# Fitting a Nanobody to a Nucleotidyltransferase Domain

## The target and its site

The target is the polymerase beta nucleotidyltransferase domain-containing protein from Betaproteobacteria, whose sequence here may be one domain of a longer protein. The binder is a nanobody, a single antibody domain that reaches its target mainly through three loops, CDR1 to CDR3.

Target sequence: MLPAVLSTKFPHGQVPDSDRELVVRELAPLLAGRVGVRLFGSRARGDAGIRSDIDLALVSADKLPPDLLARIREALEEAPIPFRTDIVDYRSASPELRQAIDREGIEWIA

Starting binder sequence: QVQLQESGGGLVQPGGSLRLSCAASGFTFSDYVMGWFRQAPGKEREFVAASSSYRGRTNYADSVKGRFTISTDNAKNTVYLQMNSLNSGDTAVYYCAAIEGWYGGGRKPLFYAYWGQGTQVTVSS

The predicted pose of the binder on its target:
């Protein structure tokens, strides 16, 4: 887990700062400091294409309540972000996906 | 414990229609995203369609949009794929898949934790 080598070039991933800031602004109040957000996938690895999705993992010690997931979906759906966003609950992800998130993930919200 | 079983595949003429079913056990649809993927011989598995219980959201691959419709019957824990105007490019094994709590496009196979065994669809004259 050493994205620091790539993160000096893209410290928050291959996502425009304004779009990342909008995502953080929309999500942080809903998460109440108890759920982290990590960018993963091509935009975290540095090999994103022009139309690549923004892949975000929700990382929590506890199971996420269903109403929180619905509120997150609604907030990102209505946000004026020009890219599709993918949201995964880390706890529900396959072992392979969790390993990818652990290896390449970039923390957007602690 | 989650199990997915596809059915409804078969041989169909070009221009024809077919409806696939995927029966799910071990969960309820209110908590999952259901997807359909397909794989032709020698090709990578590709996204076809996805449905979320959240607001009935659906997403389709460009190649099937307007021809295929995904739907669900929560009382039967079954997801369907209605396939109209079939052509030879639709020949493939079709897989049902599921993921808990996922939202977005549903396009990436890696995100899906549960998979069915597949059902063959063959479009030929």
């Amino acid at each position: 887990m050493l994205p620091a080598v790539l993160s000096t070039k893209f410290p928050h991933g291959q996502v425009p700062d304004s779009d990342r800031e909008l995502v953080v602004r929309e999500l942080a109040p809903l998460l109440a400091g108890r759920v982290g957000v990590r960018l993963f996938g091509s935009r975290a690895r540095g090999d994103a294409g022009i139309r690549s999705d923004i892949d975000l993992a929700l990382v929590s010690a506890d199971k996420l309540p269903p109403d929180l997931l619905a509120r997150i979906r609604e907030a990102l759906e209505e946000a004026p972000i020009p890219f599709r966003t993918d949201i995964v609950d880390y706890r529900s992800a396959s072992p392979e996906l969790r390993q990818a998130i652990d290896r390449e993930g970039i923390e957007w919200i602690a | 414990q989650v199990q997915l079983q596809e059915s409804g595949g078969g041989l169909v003429q070009p221009g024809g229609s077919l409806r696939l079913s995927c029966a799910a056990s071990g969960f309820t649809f209110s908590d999952y995203v259901m997807g359909w993927f397909r794989q032709a011989p020698g090709k990578e598995r590709e996204f076809v369609a996805a449905s979320s219980s959240y607001r009935g959201r659906t997403n389709y691959a460009d190649s099937v949009k307007g021809r295929f419709t995904i739907s669900t019957d929560n009382a039967k824990n079954t997801v369907y794929l209605q396939m109209n105007s079939l052509n030879s490019g639709d020949t493939a094994v079709y897989y049902c898949a599921a993921i808990e709590g996922w939202y977005g496009g549903g396009r990436k196979p890696l995100f899906y934790a549960y998979w069915g065994q597949g059902t063959q669809v063959t479009v030929s004259s």

Residues are counted sequentially along each chain, not by an antibody numbering scheme.

The site joins two surfaces. One is a strand region rich in acid, with target residues Asp53, Asp55, Asp86 and Asp89 beside the greasy Ile87 and Val88. The other is helical, where Leu69 and Ile72 sit among the charged Arg73, Glu74 and Glu77. Phe40, Arg84, Glu96 and Leu97 lie around the edges.

In the starting model, the binder's CDR2 reaches the helix: Tyr54 rests on Ala70, Arg73 and Glu74, while Arg55 and Arg57 form salt bridges with Glu74 and Glu77. CDR3 covers the strands, with Lys108 bridging to Asp55 and Asp86, and Phe111 lying against Phe40, Asp55, Asp86 and Leu97.

Every verdict on binding below comes from scoring a modelled interface, so structures and outcomes alike are computed, not measured. Whether any of these designs really binds is unknown. Each trial is compared with the parent, the best design so far.

## CDR3 across the strand and helix

Trial 1 makes two edits, Arg55 to Lys in CDR2 and Arg107 to Tyr in CDR3. Arg55 holds a salt bridge with target Glu74, while Arg107 sits close to target Arg84, positive beside positive. Note on this pair: predicted binding stays about where it was, and the parent is kept. Lys55 keeps the salt bridge, and Tyr107 now lies against Arg84. Elsewhere, Trp102 loses its contact with Asp86, and Gly105 loses a backbone hydrogen bond to the same residue. Relief from the like charge may be offset by these losses.

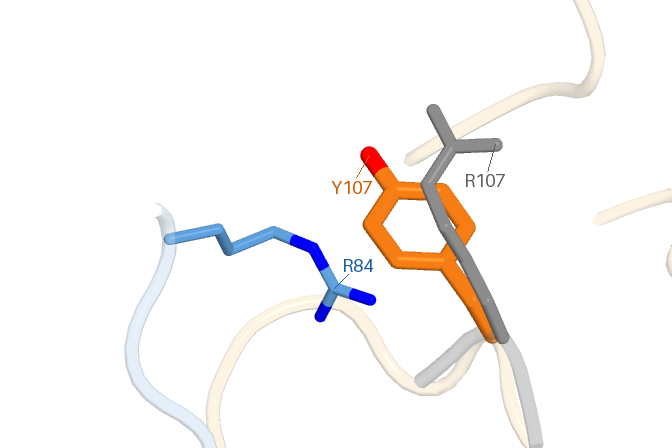
Binder Arg107 (gray) and its replacement Tyr (orange) beside target Arg84 (blue). Throughout, dashed lines are the polar contacts of just the one model drawn; only those that persist from model to model count as bonds in the text.

Trial 2 is a single edit, Tyr103 to His. Tyr103 lies over target Arg73 and pairs backbone to backbone with Ile87. According to the structural model, the edit decreases predicted binding to the target, so the parent stands. His103 has no placement the model is sure of. Histidine's smaller, more polar ring probably covers this surface less well.

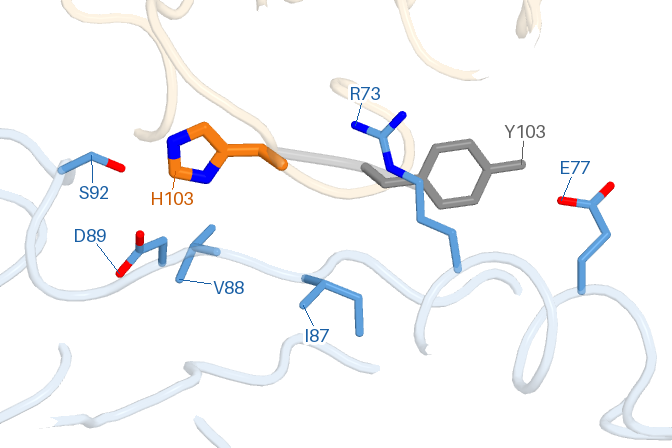
Tyr103 to His, drawn with target residues including Arg73, Ile87 and Val88.

Trial 3 combines Glu100 to Pro with Tyr103 to Lys. Glu100 only grazes target Lys63 and Ser92; Tyr103 has the Arg73 and Ile87 contacts just described. Scoring of the pair against the target places it below the parent, which therefore remains, and neither new residue is confidently positioned. A lysine facing Arg73 would set two positive charges together, a likely cost, though the proline cannot be excluded as a cause.

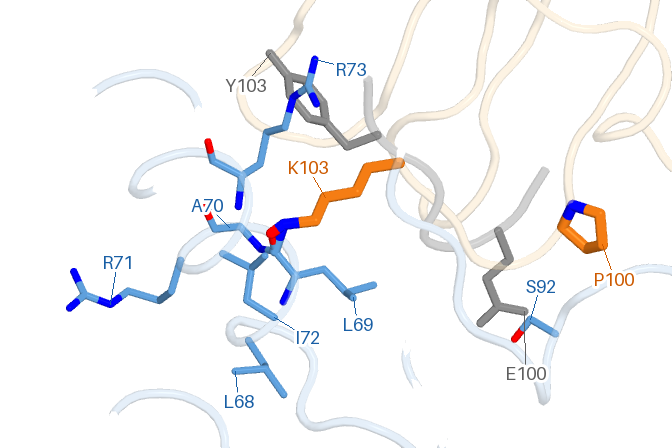
Tyr103 to Lys and Glu100 to Pro, with target residues including Leu69, Arg73 and Ser92.

Trial 4 places two acids side by side, Glu100 to Asp and Gly101 to Asp. Glu100 has its light touch on Lys63 and Ser92, and Gly101 brushes target Leu69 and Asp89. Together the edits are predicted to weaken binding to the target, and they are not carried forward. The model gives no reliable position for either aspartate. One plausible reason is repulsion between Asp101 and the target's own Asp89.

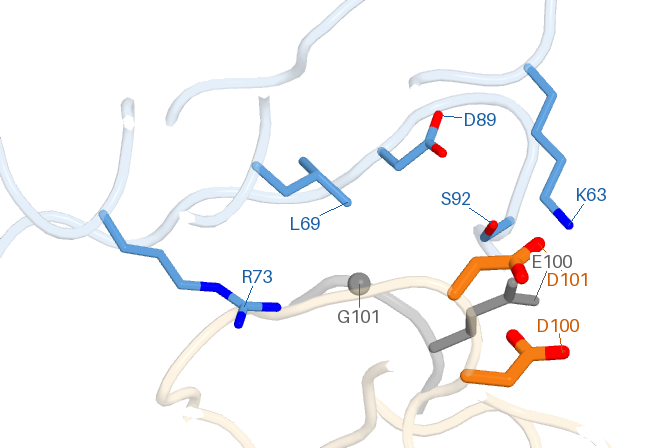
Gly101 to Asp and Glu100 to Asp, laid onto the parent's pose, with target residues including Leu69, Asp89 and Ser92.

Trial 5 changes three CDR3 positions: Trp102 to Tyr, Tyr103 to Pro and Arg107 to Lys. Trp102 covers target Asp86, Ile87 and Val88, and its side chain hydrogen-bonds to the backbone of Ile87. Tyr103 keeps its earlier role, and Arg107 still crowds Arg84. Note on the trio: predicted binding goes down, and the parent is unchanged. None of the three is placed with confidence. Proline's rigid backbone may suit the pairing with Ile87 poorly, but the edits are not separated.

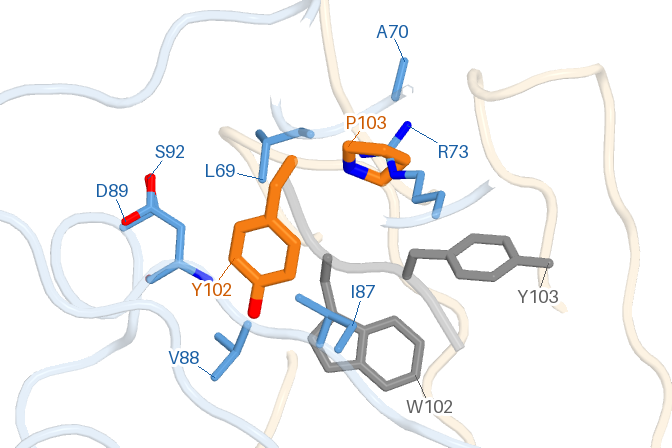
Trp102 to Tyr and Tyr103 to Pro, laid onto the parent's pose, with target residues including Arg73, Ile87 and Val88.

## CDR2 over the helix, and the tip of CDR3

Trial 6 turns to CDR2 with Asn59 to Tyr. Asn59 makes only slight contact with target Arg84. According to the structural model, this edit decreases predicted binding to the target, and Asn59 stays. The new tyrosine has no dependable position, so contacts cannot explain the result. Its much greater bulk may be hard to accommodate.

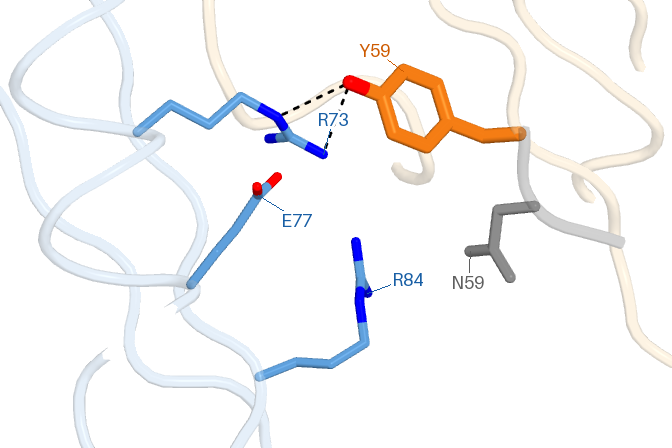
Asn59 to Tyr, with target residues Arg73, Glu77 and Arg84.

Trial 7 combines Ile99 to Val, Trp102 to His and Tyr103 to Ile. Ile99 has no steady target contact; Trp102 and Tyr103 have the strand and helix contacts given above. Scoring of the trio against the target places it above the parent, a predicted gain, and all three edits carry forward. Val99 still touches nothing steadily, and His102 keeps only Val88. Ile103 reaches Leu69, Ile72, Arg73 and Ile87 while preserving the backbone pairing. A greasy side chain among greasy neighbours may account for the gain, though this trial cannot assign the credit.

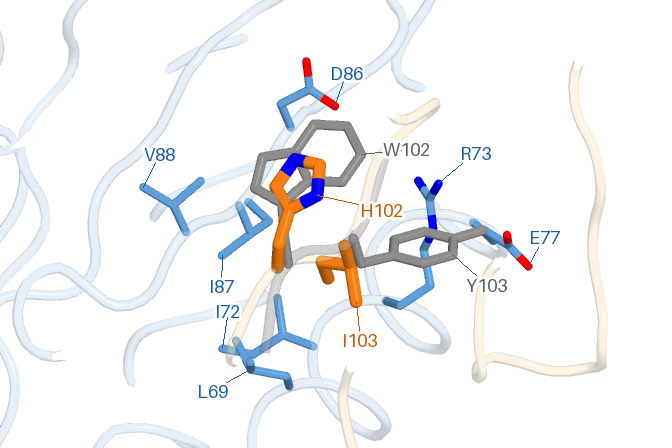
Tyr103 to Ile and Trp102 to His, with target residues including Leu69, Ile72, Ile87 and Val88.

Trial 8 edits the new parent with Ile103 to Leu and Tyr112 to Leu. Ile103 has the contacts just listed, and Tyr112 skims target Ser94. The pair is predicted to weaken binding to the target by a large margin, so Ile103 and Tyr112 remain. Neither leucine is confidently modelled. Leucine is as greasy as isoleucine, so side-chain shape may matter at 103, but the loss of Tyr112 could equally be responsible.

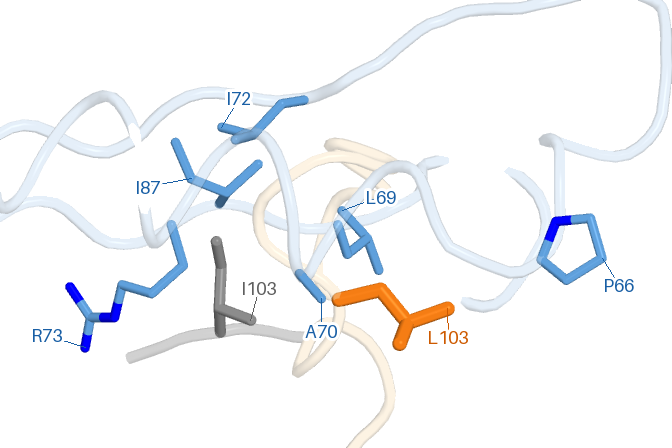
Ile103 to Leu, laid onto the parent's pose, with target residues including Leu69, Ile72 and Ile87.

Trial 9 pairs Tyr54 to Phe with Gly104 to Ser. In this parent, Tyr54 lies on Ala70, Arg73 and Glu77 and hydrogen-bonds to Glu77; Gly104 lightly meets Arg73, Thr85 and Asp86. Note on the pair: predicted binding goes down sharply, and both original residues are kept. The model is unsure where either replacement sits. Phenylalanine lacks the hydroxyl group, so it cannot replace tyrosine's side-chain hydrogen bond, one possible reason for the drop.

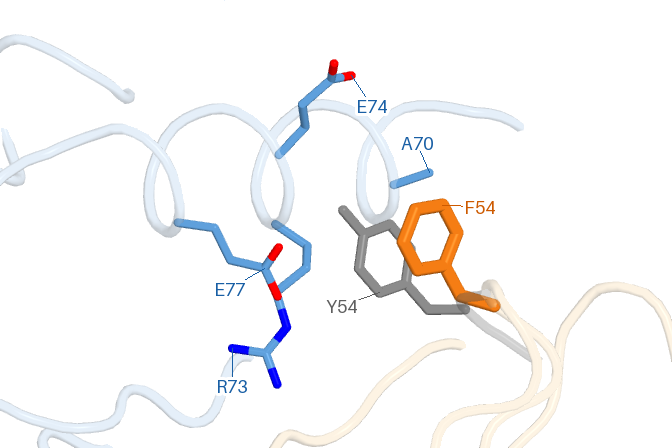
Tyr54 to Phe, laid onto the parent's pose, with target residues Ala70, Arg73, Glu74 and Glu77.

## Positions 102 and 107 of CDR3

Trial 10 is one edit, His102 to Trp, at a position where histidine touches only target Val88. According to the structural model, it increases predicted binding to the target by a large margin, and Trp102 joins the parent. It covers Asp86 and Val88 and hydrogen-bonds to Asp86, while its backbone makes another hydrogen bond to Arg73. Lys108 also gains a salt bridge with Asp86, and Arg107 no longer crowds Arg84. Tryptophan's larger aromatic surface probably explains part of the gain.

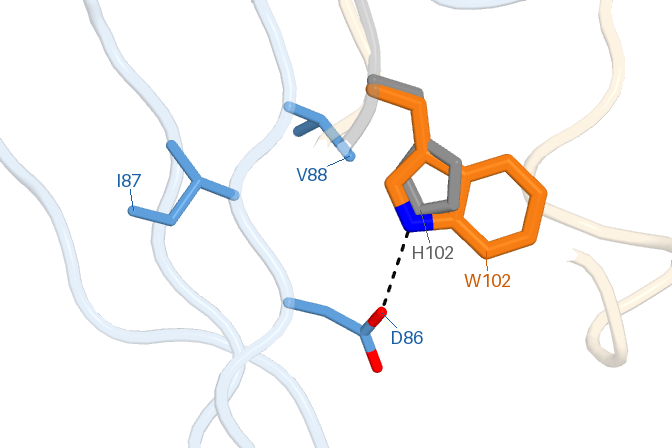
His102 to Trp, with target residues Asp86, Ile87 and Val88.

Trial 11 joins Ser52 to His in CDR2 with Arg107 to Asp in CDR3. Ser52 just meets target Arg73, and Arg107 now has no steady contact. Scoring of the pair against the target places it above the parent, again a prediction, and both edits carry forward. Asp107 forms a salt bridge with Arg84, and Lys108 rests on Asp86, while Tyr54 loses Ala70. His52 has no steady contact, so the new charge pairing is the likelier source of the gain, though it is not isolated.

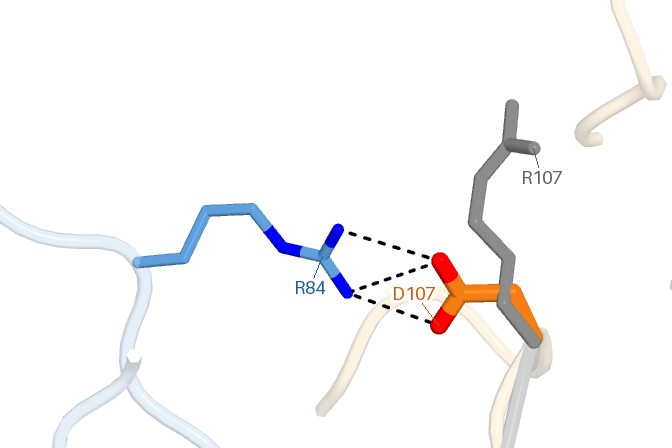
Arg107 to Asp, with target residue Arg84.

Trial 12 makes Asp107 to Trp and Phe111 to Met. Asp107 holds the Arg84 salt bridge, and Phe111 lies against Phe40, Asp55, Asp86, Val88 and Leu97. The pair is predicted to weaken binding to the target, leaving the parent in place. Trp107 merely grazes Arg84, Met111 loses Asp55 and Leu97, and Lys108 no longer rests on Asp86. Uncharged tryptophan cannot replace the salt bridge, a probable part of the cost.

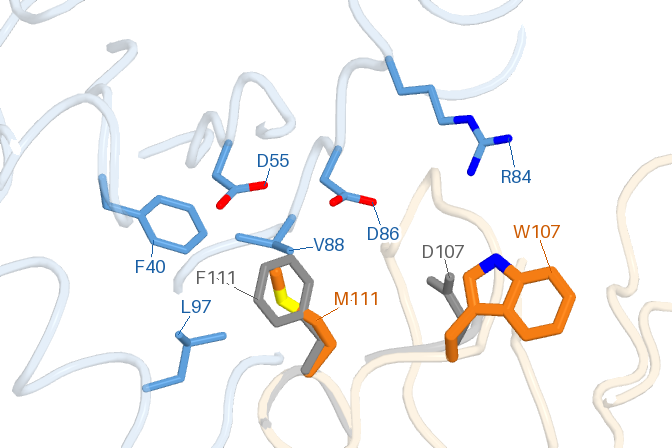
Phe111 to Met and Asp107 to Trp, with target residues including Phe40, Arg84 and Leu97.

## Position 103 and its surroundings

Trial 13 combines Tyr54 to Arg, Ile103 to Tyr and Asp107 to Arg. Tyr54 covers Arg73, Ile103 fills the patch around Leu69, Ile72 and Ile87, and Asp107 pairs with Arg84. Note on the trio: predicted binding goes down by a large margin, and none is kept. Arg54 finds a salt bridge with Asp67, and Tyr103 keeps the backbone pairing but loses Ile72 and Ile87 as side-chain neighbours. Trp102 regains contact with Asp86, yet Lys108 loses its own, and Asp31 loses a salt bridge with Arg73. Arg107 again faces Arg84, and that exchange of attraction for repulsion likely contributes.

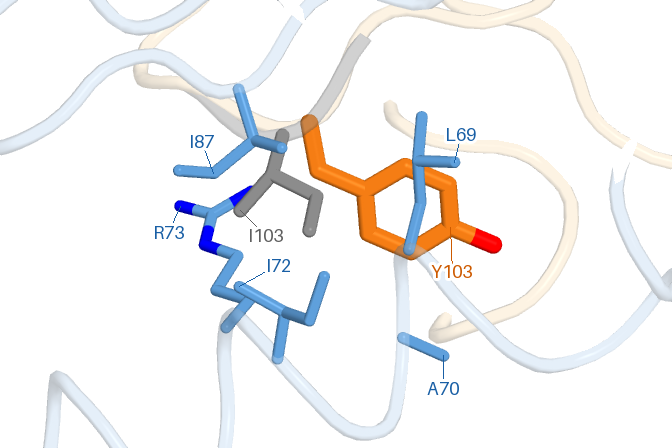
Ile103 to Tyr, with target residues Leu69, Ala70, Ile72, Arg73 and Ile87.

Trial 14 makes Ile103 to Tyr alone, replacing the side chain that touches Leu69, Ile72, Arg73 and Ile87. According to the structural model, the edit decreases predicted binding to the target, and Ile103 stays. Tyr103 gains a hydrogen bond to Glu77 and keeps the backbone pairing, but no longer covers Leu69 or Ile72; Lys108 also leaves Asp86's surface. The added polar contact apparently does not repay the lost greasy ones.

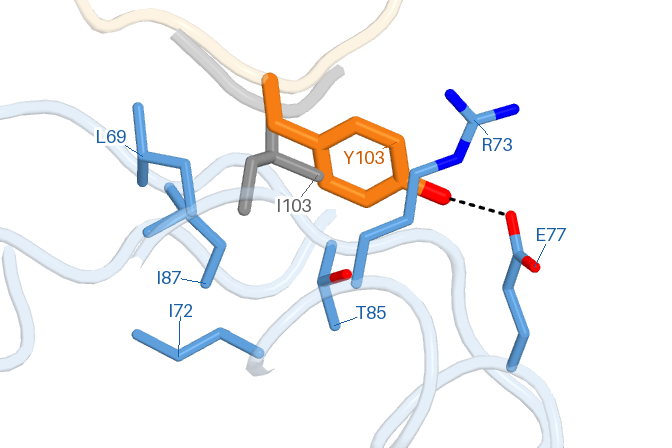
Ile103 to Tyr, with target residues including Leu69, Ile72, Glu77 and Ile87.

Trial 15 pairs Glu100 to Leu with Ile103 to Gln. Glu100 grazes Ser92, and Ile103 has its usual four neighbours. Scoring of the pair against the target places it below the parent, a predicted loss, so neither edit is adopted. Leu100 still grazes Ser92. Gln103 keeps the backbone pairing but covers only Leu69 and Arg73. Tyr54 gains contacts with Ala70 and Glu74, while Asp31 loses its salt bridge with Arg73. Polar glutamine is probably a poorer match for the greasy patch.

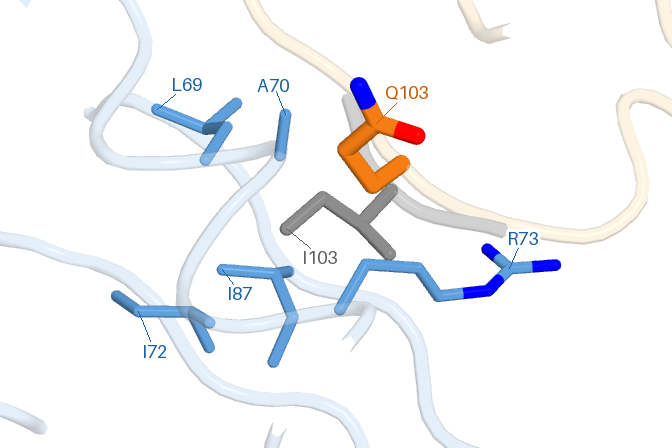
Ile103 to Gln, with target residues Leu69, Ala70, Ile72, Arg73 and Ile87.

Trial 16 edits three contact residues: Arg57 to Lys, Ile103 to Met and Phe111 to Ser. Arg57 bridges to Glu77, Ile103 fills its patch, and Phe111 spans Phe40 to Leu97. The trio is predicted to weaken binding to the target greatly, and the parent is retained. No replacement is confidently placed. Serine is far too small to cover what phenylalanine covers, a likely contributor, but the three effects remain tangled.

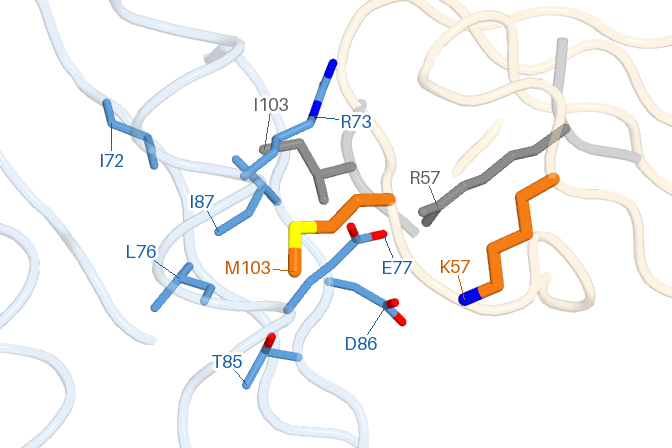
Ile103 to Met and Arg57 to Lys, with target residues including Ile72, Arg73, Glu77 and Ile87.

Trial 17 makes Trp102 to His and Tyr112 to Ser. Trp102 covers Val88 and hydrogen-bonds to Asp86, with its backbone bonded to Arg73; Tyr112 skims Ser94. Note on the pair: predicted binding goes down by a large margin, and both edits are dropped. Neither new side chain has a trustworthy position. Histidine's smaller surface probably matters, in keeping with trial 10, though the part played by Tyr112 is unknown.

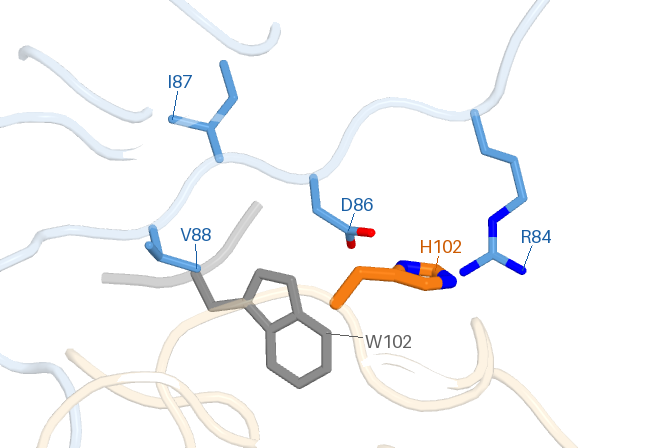
Trp102 to His, laid onto the parent's pose, with target residues Arg84, Asp86, Ile87 and Val88.

## What this target wants from a binder

The best design is the one from trial 11. It differs from the start by Ser52 to His, Ile99 to Val, Tyr103 to Ile and Arg107 to Asp, and its predicted binding is far stronger.

Final binder sequence: QVQLQESGGGLVQPGGSLRLSCAASGFTFSDYVMGWFRQAPGKEREFVAASHSYRGRTNYADSVKGRFTISTDNAKNTVYLQMNSLNSGDTAVYYCAAVEGWIGGGDKPLFYAYWGQGTQVTVSS

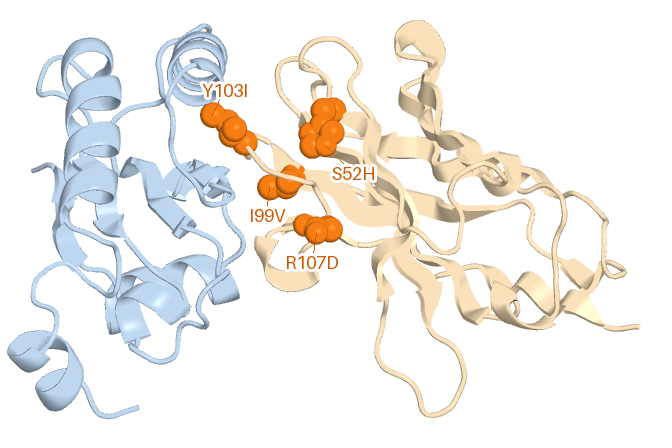
The whole final complex, with the target in pale blue, the binder in pale orange and the side chains changed from the start as orange spheres.

The predictions favor a CDR3 that matches each part of the site in kind. Position 103 wants isoleucine against Leu69, Ile72 and Ile87, with its backbone paired to Ile87. Tyrosine alone is predicted to be worse there, and leucine, methionine and glutamine all appear in losing combinations. Position 102 wants tryptophan over Val88 and Asp86; the single change from histidine is the clearest evidence. Position 107 favors aspartate opposite Arg84, although its gain arrives alongside His52.

Lys108 answers the acidic cluster of Asp53, Asp55 and Asp86, but is never itself edited. Phe111 offers a broad aromatic surface to Phe40, Val88 and Leu97, and both smaller replacements sit in losing combinations. On the helix, Tyr54 over Arg73 and Arg57 bridging to Glu77 look worth keeping, with the same caution.

What to avoid follows from the same chemistry: positive charge facing Arg73 or Arg84, extra acid near Asp89, polar side chains in the greasy patch, and bulk at position 59, where tyrosine alone is predicted to cost binding. Except at 59, these warnings rest wholly or partly on combined edits, so they are best treated as leanings to test one change at a time.